Substitutions in a minibinder against MJ0572

The target was MJ0572, an uncharacterized protein from Methanocaldococcus jannaschii, and the sequence used may represent a single domain. The site lay across its helices, where aromatic and aliphatic side chains mingled with polar and charged ones.

Target sequence: MDENIKKAEYYYKKGVEVGNKGDVEKALEYFNKAIELNPFYRDAWFNKALALRILGRYEEARECFFRGLAVEKHLTHKKYNSDDEK

Starting binder, 69 residues: MTWFEYWIEWKKELVEALRNPEGYSPEEREEIRIELRVSIRNFRRLVELNGGVSPELAREFREILRAAA

Backbone model:
Amino acid sequence: MDENIKKAEYYYKKGVEVGNKGDVEKALEYFNKAIELNPFYRDAWFNKALALRILGRYEEARECFFRGLAVEKHLTHKKYNSDDEK
Amino acid sequence: MTWFEYWIEWKKELVEALRNPEGYSPEEREEIRIELRVSIRNFRRLVELNGGVSPELAREFREILRAAA
């Protein structure tokens, strides 16, 4: 469990690193690997959406935003106890 | 262009869409507001994880926050 979370962080950081060098397609691959290892990696979902947007794949990017939003709501589920009317 | 600069450009596009609503339905505008709000949280977190940003990017980010309020 902790090993997969650490691996996901490694791939996420690699994605940002190669994205900074202009290799957005490889960044997308790294963000995908991070998500595979940790489907609740909110930052990886949102940065995958950015990669897709840069590549002109706008509908896929929007879908990734919805997935990241769903993950964000899951990660804050303790707030749902006080947000029943939301 | 760096990854952070791409994030800034994206948020600027969202802000401009809200300021110039031509061609956007009320539903589309609400979706853009949600995207902007979520994107701002993600960007703030990315900055924190990387130990900050240049003063120039920080200033641009603050302008985006002000426009999104």

All structures and binding changes described here were computed, not observed in experiments. The binder met the target through its first two helices. Each mutant was made from, and compared with, the best design so far, called the baseline.

T2S/W10R/L46N slightly improved predicted affinity and became the baseline. In binder helix 2, Leu46 had only grazed target Tyr12 and Asn47; in the shifted pose, Asn46 lay against target Val16 and hydrogen-bonded to Asn47, with a backbone hydrogen bond to Asn20. In helix 1, Arg10 gave up tryptophan's packing on target Ala49, Leu50, Arg53 and Phe65 and brought a like charge near Arg53. Loop residue 2 stayed peripheral. The small gain could not be assigned to any one substitution.

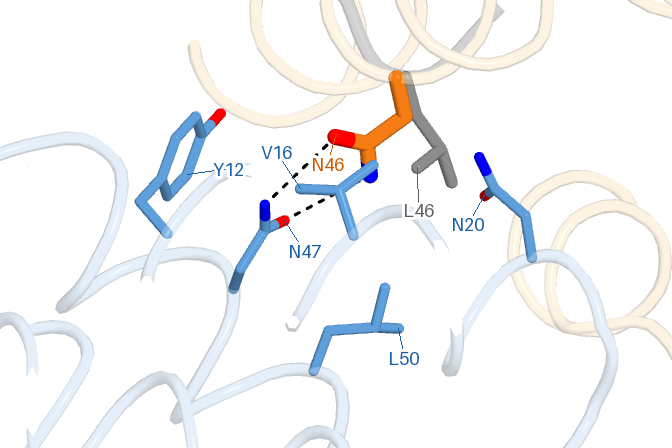
L46N with target Tyr12, Val16, Asn20, Asn47 and Leu50 in blue, the old side chain in gray overlaid on the new pose, and the new one in orange. Here and below, any dashes link polar atoms that lie close in one sampled model; some don't hold up in repeat predictions, and the text doesn't count them.

The predicted consequence of R41E was preserved binding, and the baseline stood. In binder helix 2, a salt bridge to target Glu72 gave way to two neighboring negative charges. However, the arginine had also been close to target Arg42, so relief of that repulsion may have offset the loss.

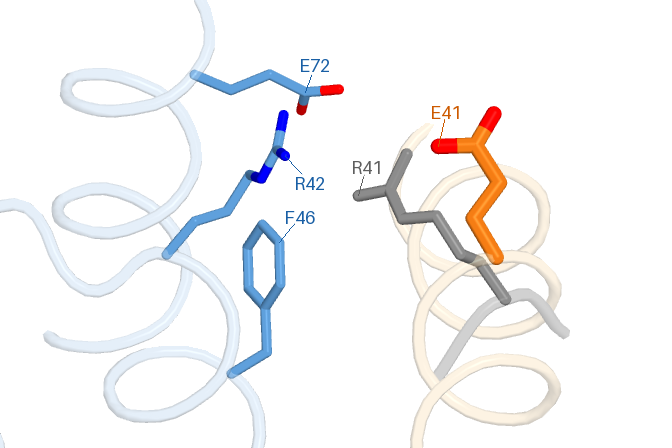
R41E with target Arg42, Phe46 and Glu72.

Modeled binding improved after Y6L/N42Q, and both substitutions were carried forward. Leu6, in binder helix 1, kept tyrosine's contact with target Ile54. In helix 2, Asn42 had hydrogen-bonded to target Asn47, whereas the longer Gln42 rested against target Phe46. The pose shifted, and binder Trp3 gained a hydrogen bond to target Asn47 and contact with Val24, so part of the benefit may have been indirect.

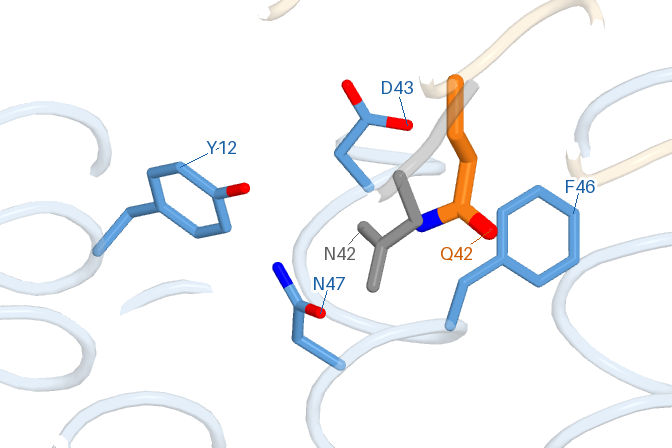
N42Q with target Tyr12, Asp43, Phe46 and Asn47.

The modeled complex suggested that I34A left binding about the same, and it was not kept. Ile34, in binder helix 2, had leaned on target Phe65, which alanine scarcely reached. Binder Val38 picked up target Leu69, perhaps compensating, although Trp3 lost its hydrogen bond to target Asn47.

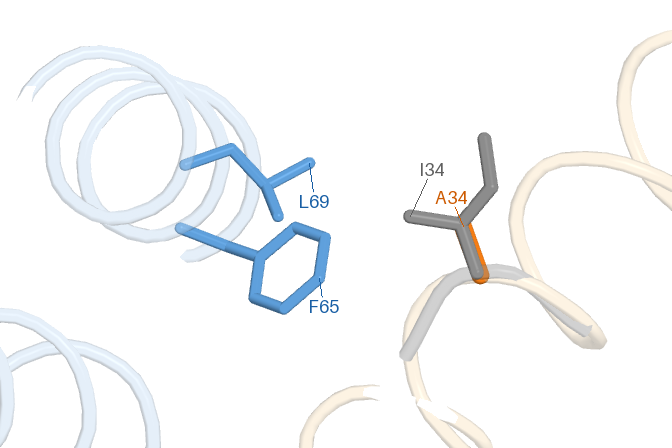
I34A with target Phe65 and Leu69.

V15I/Q42N was predicted to bind far more loosely than the baseline and was discarded. Position 15, in binder helix 1, had no lasting target contact with either side chain, and Asn42 still met target Phe46. Elsewhere, binder Leu6, Arg10 and Arg41 lost packing against target Ile54, Leu50 and Glu72, respectively. Other contacts formed, however, and the size of the decline was not readily explained.

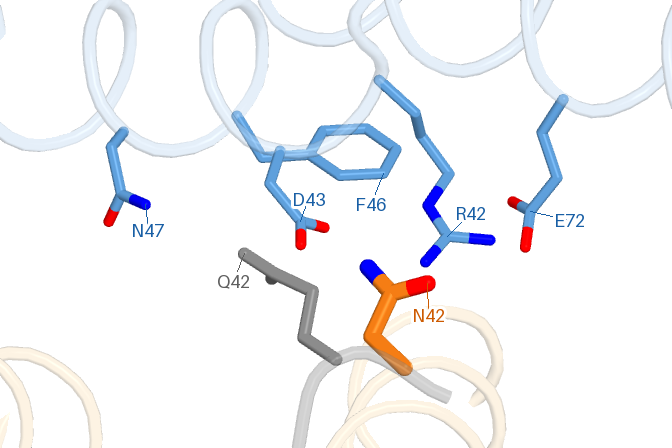
Q42N with target Arg42, Asp43, Phe46, Asn47 and Glu72.

S39G slightly improved computed affinity and joined the baseline. Neither serine nor glycine at this position in binder helix 2 held a steady contact with the target, so the interface offered no explanation.

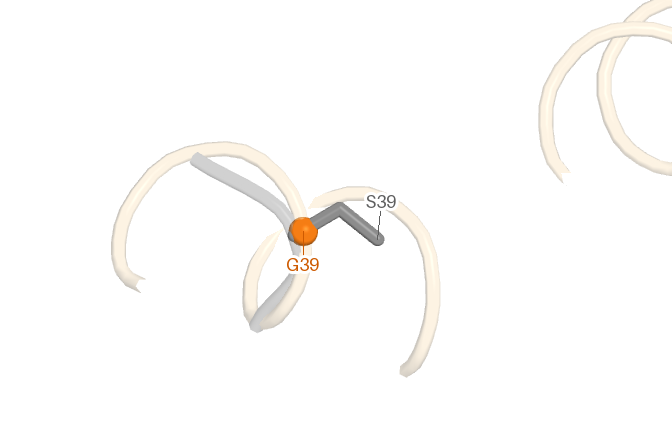
S39G, with no target residue near enough to draw.

L6Y/R45N/N50F resulted in weaker predicted binding and was set aside. Arg45, in binder helix 2, had formed salt bridges with target Asp43 and Glu72; the shorter, neutral asparagine offered only a hydrogen bond to Asp43. Binder Tyr6 still touched target Ile54, and Phe50 reached from a binder loop to target Lys13 and Val16. Lost charge pairing plausibly outweighed the new packing, although R45N was not tested alone.

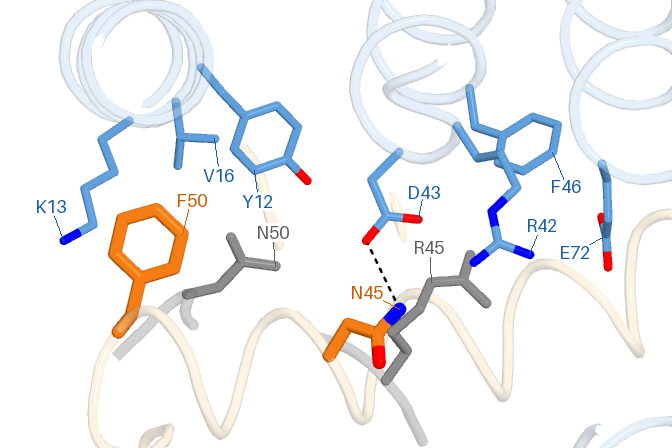
R45N and N50F with target Lys13, Val16, Asp43 and Glu72.

Computed binding deteriorated after E9K/I34A/R41E, leaving the baseline in place. Position 9, in binder helix 1, made no stable contact before or after. Binder Ala34 largely withdrew from target Phe65 and Leu69, while Glu41 faced the like charge of target Glu72. That glutamate lost its salt bridges to binder Arg41 and Arg45 but gained one to Arg37. I34A and R41E had each been tolerated in earlier baselines, so their costs may have accumulated, though E9K could also have contributed.

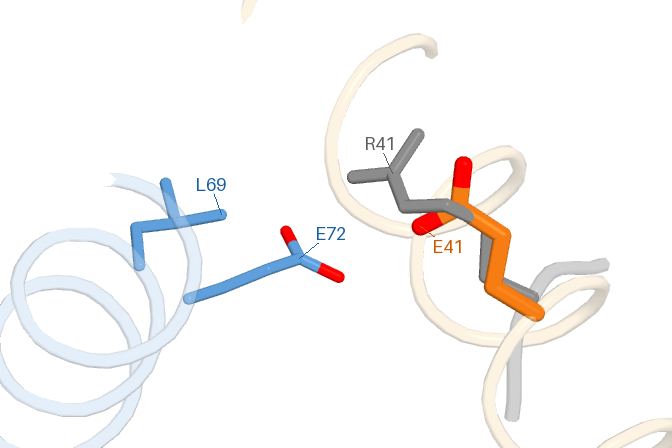
R41E with target Leu69 and Glu72.

The modeled complex suggested that Q42N alone loosened binding, so glutamine stayed. Asparagine still reached target Phe46, but binder Arg41 lost packing against target Glu72, and binder Arg45 lost both its salt bridge to that glutamate and its packing against target Arg42. Glutamine's extra methylene may have held helix 2 in a position that suited these arginines.

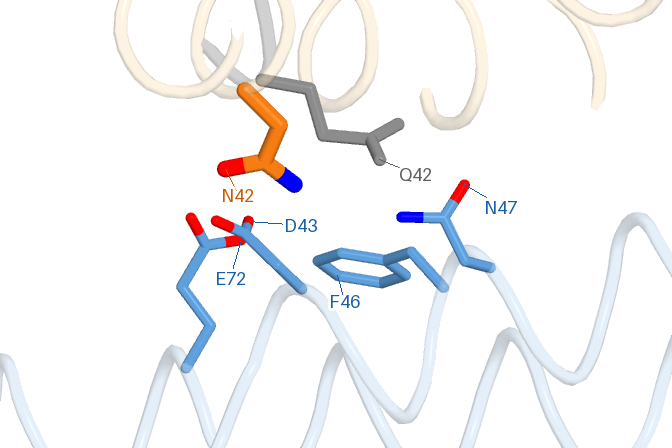
Q42N with target Asp43, Phe46, Asn47 and Glu72.

W3L gave a binder expected to be far looser than the baseline, and it was dropped. Trp3, early in binder helix 1, had nestled among target Val16, Gly19, Val24, Phe31, Leu50, Ala51 and Ile54 while hydrogen-bonding to Asn47. Leucine reached only target Val16, Gly19 and Asn20. New backbone hydrogen bonds nearby apparently could not replace a large indole ring in this mostly hydrophobic pocket.

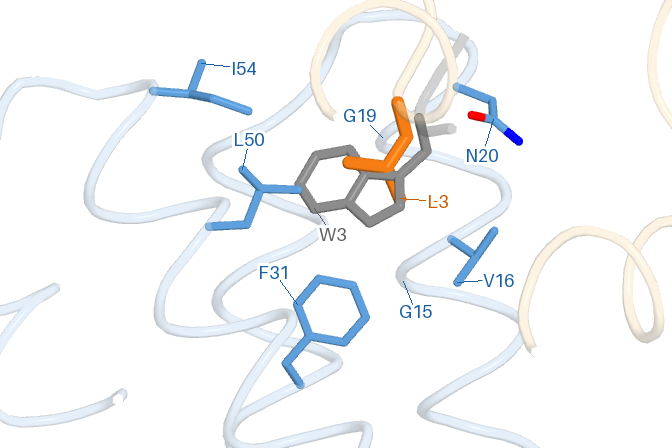
W3L with target Val16, Gly19, Asn20, Phe31, Leu50 and Ile54.

W3Y/E31F/N50V greatly weakened predicted affinity and was not adopted. Binder Tyr3 kept the hydrogen bonds to target Asn20 and Asn47 but packed only against Gly19, Asn20 and Leu50. In helix 2, Phe31 retained contact with target Phe66 while forfeiting glutamate's salt bridge to Arg62. Binder position 50 remained disengaged. Incomplete filling of the pocket was a likely cause, though inseparable from the lost salt bridge.

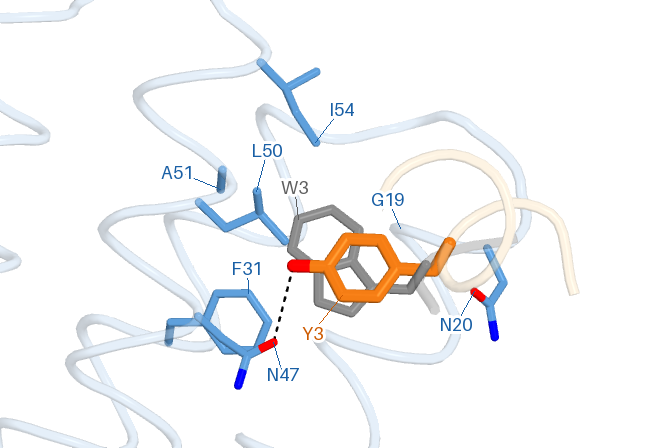
W3Y with target Gly19, Asn20, Phe31, Asn47 and Leu50.

The computed effect of L49D was to preserve binding, and the baseline was unchanged. This binder loop position had no persistent target contact with either residue, which probably explained its tolerance of a charge.

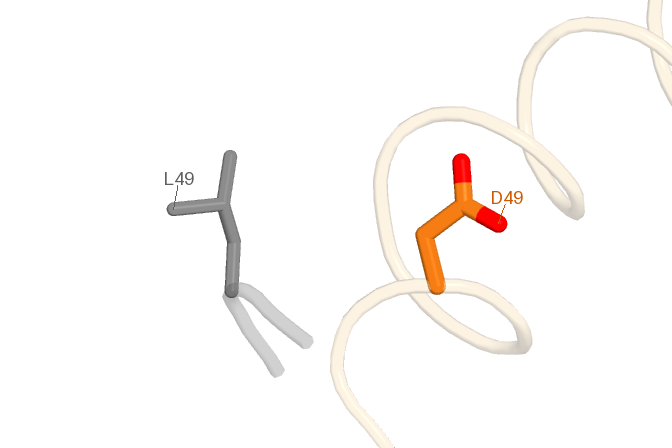
L49D, with the old binder overlaid on the new pose and no target residue close enough to show.

Predicted binding deteriorated sharply after S2V/W3S, and the mutant was discarded. It could not be placed reliably on the target, so its contacts were unknown. Binder Ser2 had merely brushed target Asn20, making the exchange of pocket-filling Trp3 for a small polar residue the likelier cause.

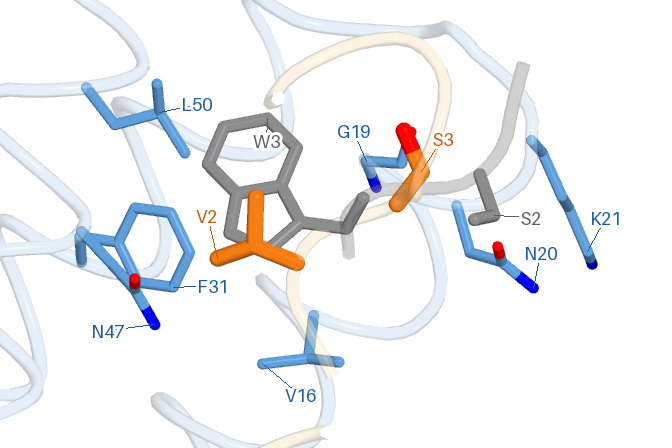
W3S and S2V with target Val16, Gly19, Asn20, Phe31 and Asn47.

Modeling suggested that N46R greatly loosened binding, so asparagine was retained. In this baseline, binder Asn46 only skimmed target Tyr12 and Asp43, and the mutant had no dependable pose. A long, positive side chain may have been hard to accommodate, but such slight contacts did not establish a cause.

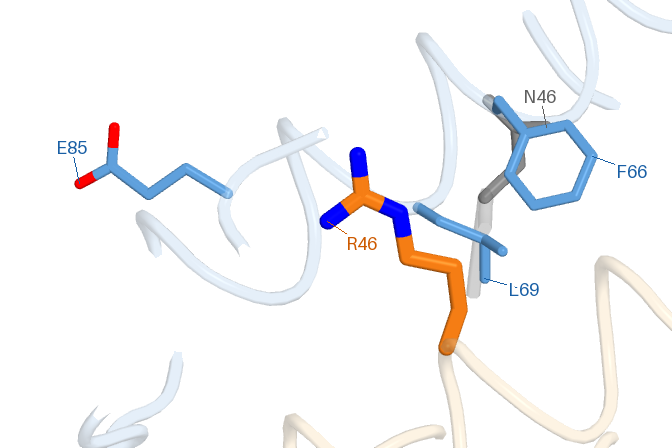
N46R with target Phe66, Leu69 and Glu85, the old binder overlaid on the new pose.

W7F/I34R was predicted to be a far looser binder than the baseline and was not kept. Trp7, in binder helix 1, had lain against target Leu50, and binder Ile34 against target Phe65 and Leu69. The new arrangement was uncertain. Since alanine had been tolerated at position 34, lost isoleucine packing seemed a less likely cause than a bulky charge beside hydrophobic residues, the smaller ring at position 7, or both.

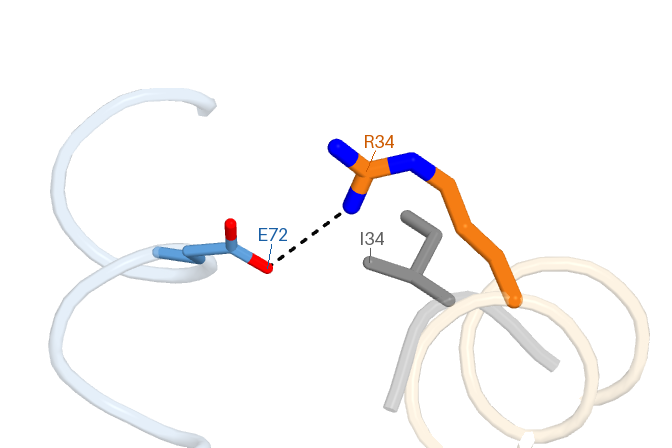
I34R with target Glu72, the old binder overlaid on the new pose.

L6V/E35V/V38I greatly weakened computed affinity, and the baseline stood. Binder Leu6 had contacted target Ile54; in helix 2, Glu35 had met target Phe65, and binder Val38 both target Phe46 and Phe65. No trustworthy pose emerged. New beta-branched residues may have strained the helices, or isoleucine may have crowded the aromatic rings, but these effects were not separated.

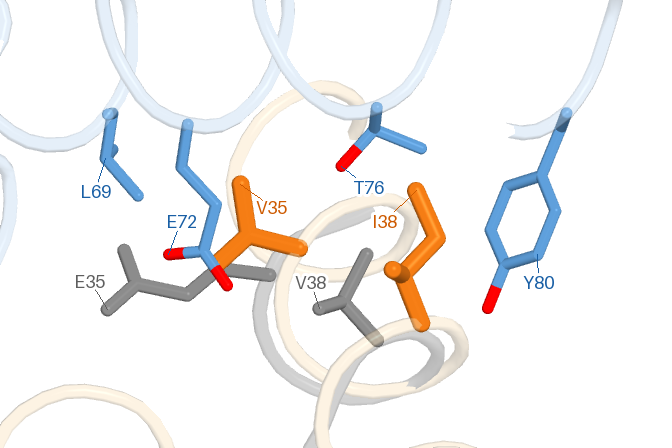
V38I and E35V with target Leu69, Glu72, Thr76 and Tyr80, the old binder overlaid on the new pose.

The best design carried T2S/Y6L/W10R/S39G/N42Q/L46N. It was predicted to bind far better than the starting binder, with moderate confidence in its modeled interface.

Final sequence: MSWFELWIERKKELVEALRNPEGYSPEEREEIRIELRVGIRQFRRNVELNGGVSPELAREFREILRAAA

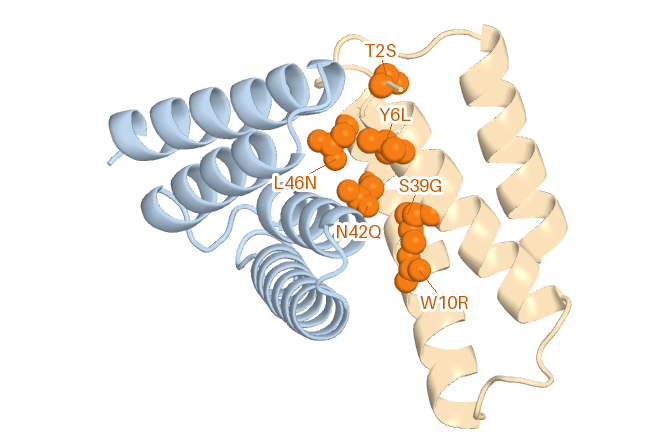
The final complex, with the target in pale blue, the binder in pale orange and the substituted side chains as orange spheres.

The predictions favored, most clearly, tryptophan at binder position 3, filling the pocket around target Phe31, Leu50 and Ile54 and hydrogen-bonding to Asn47. They also preferred glutamine to asparagine at binder position 42, beside target Phe46. Less directly, combined mutants supported keeping the hydrophobic binder residues Leu6, Trp7 and Val38 against target Ile54, Leu50 and the Phe46 and Phe65 rings, respectively. They likewise supported pairing binder Arg45 with target Asp43 and Glu72, and binder Glu31 with target Arg62.

In the models, the binder tolerated Ala34, Glu41 or Asp49 individually, though the first two fared worse when combined with Lys9. The changes to avoid were a smaller side chain at binder position 3, asparagine at 42, arginine at 46 and, less certainly, arginine at 34, facing the hydrophobic patch of target Phe65 and Leu69.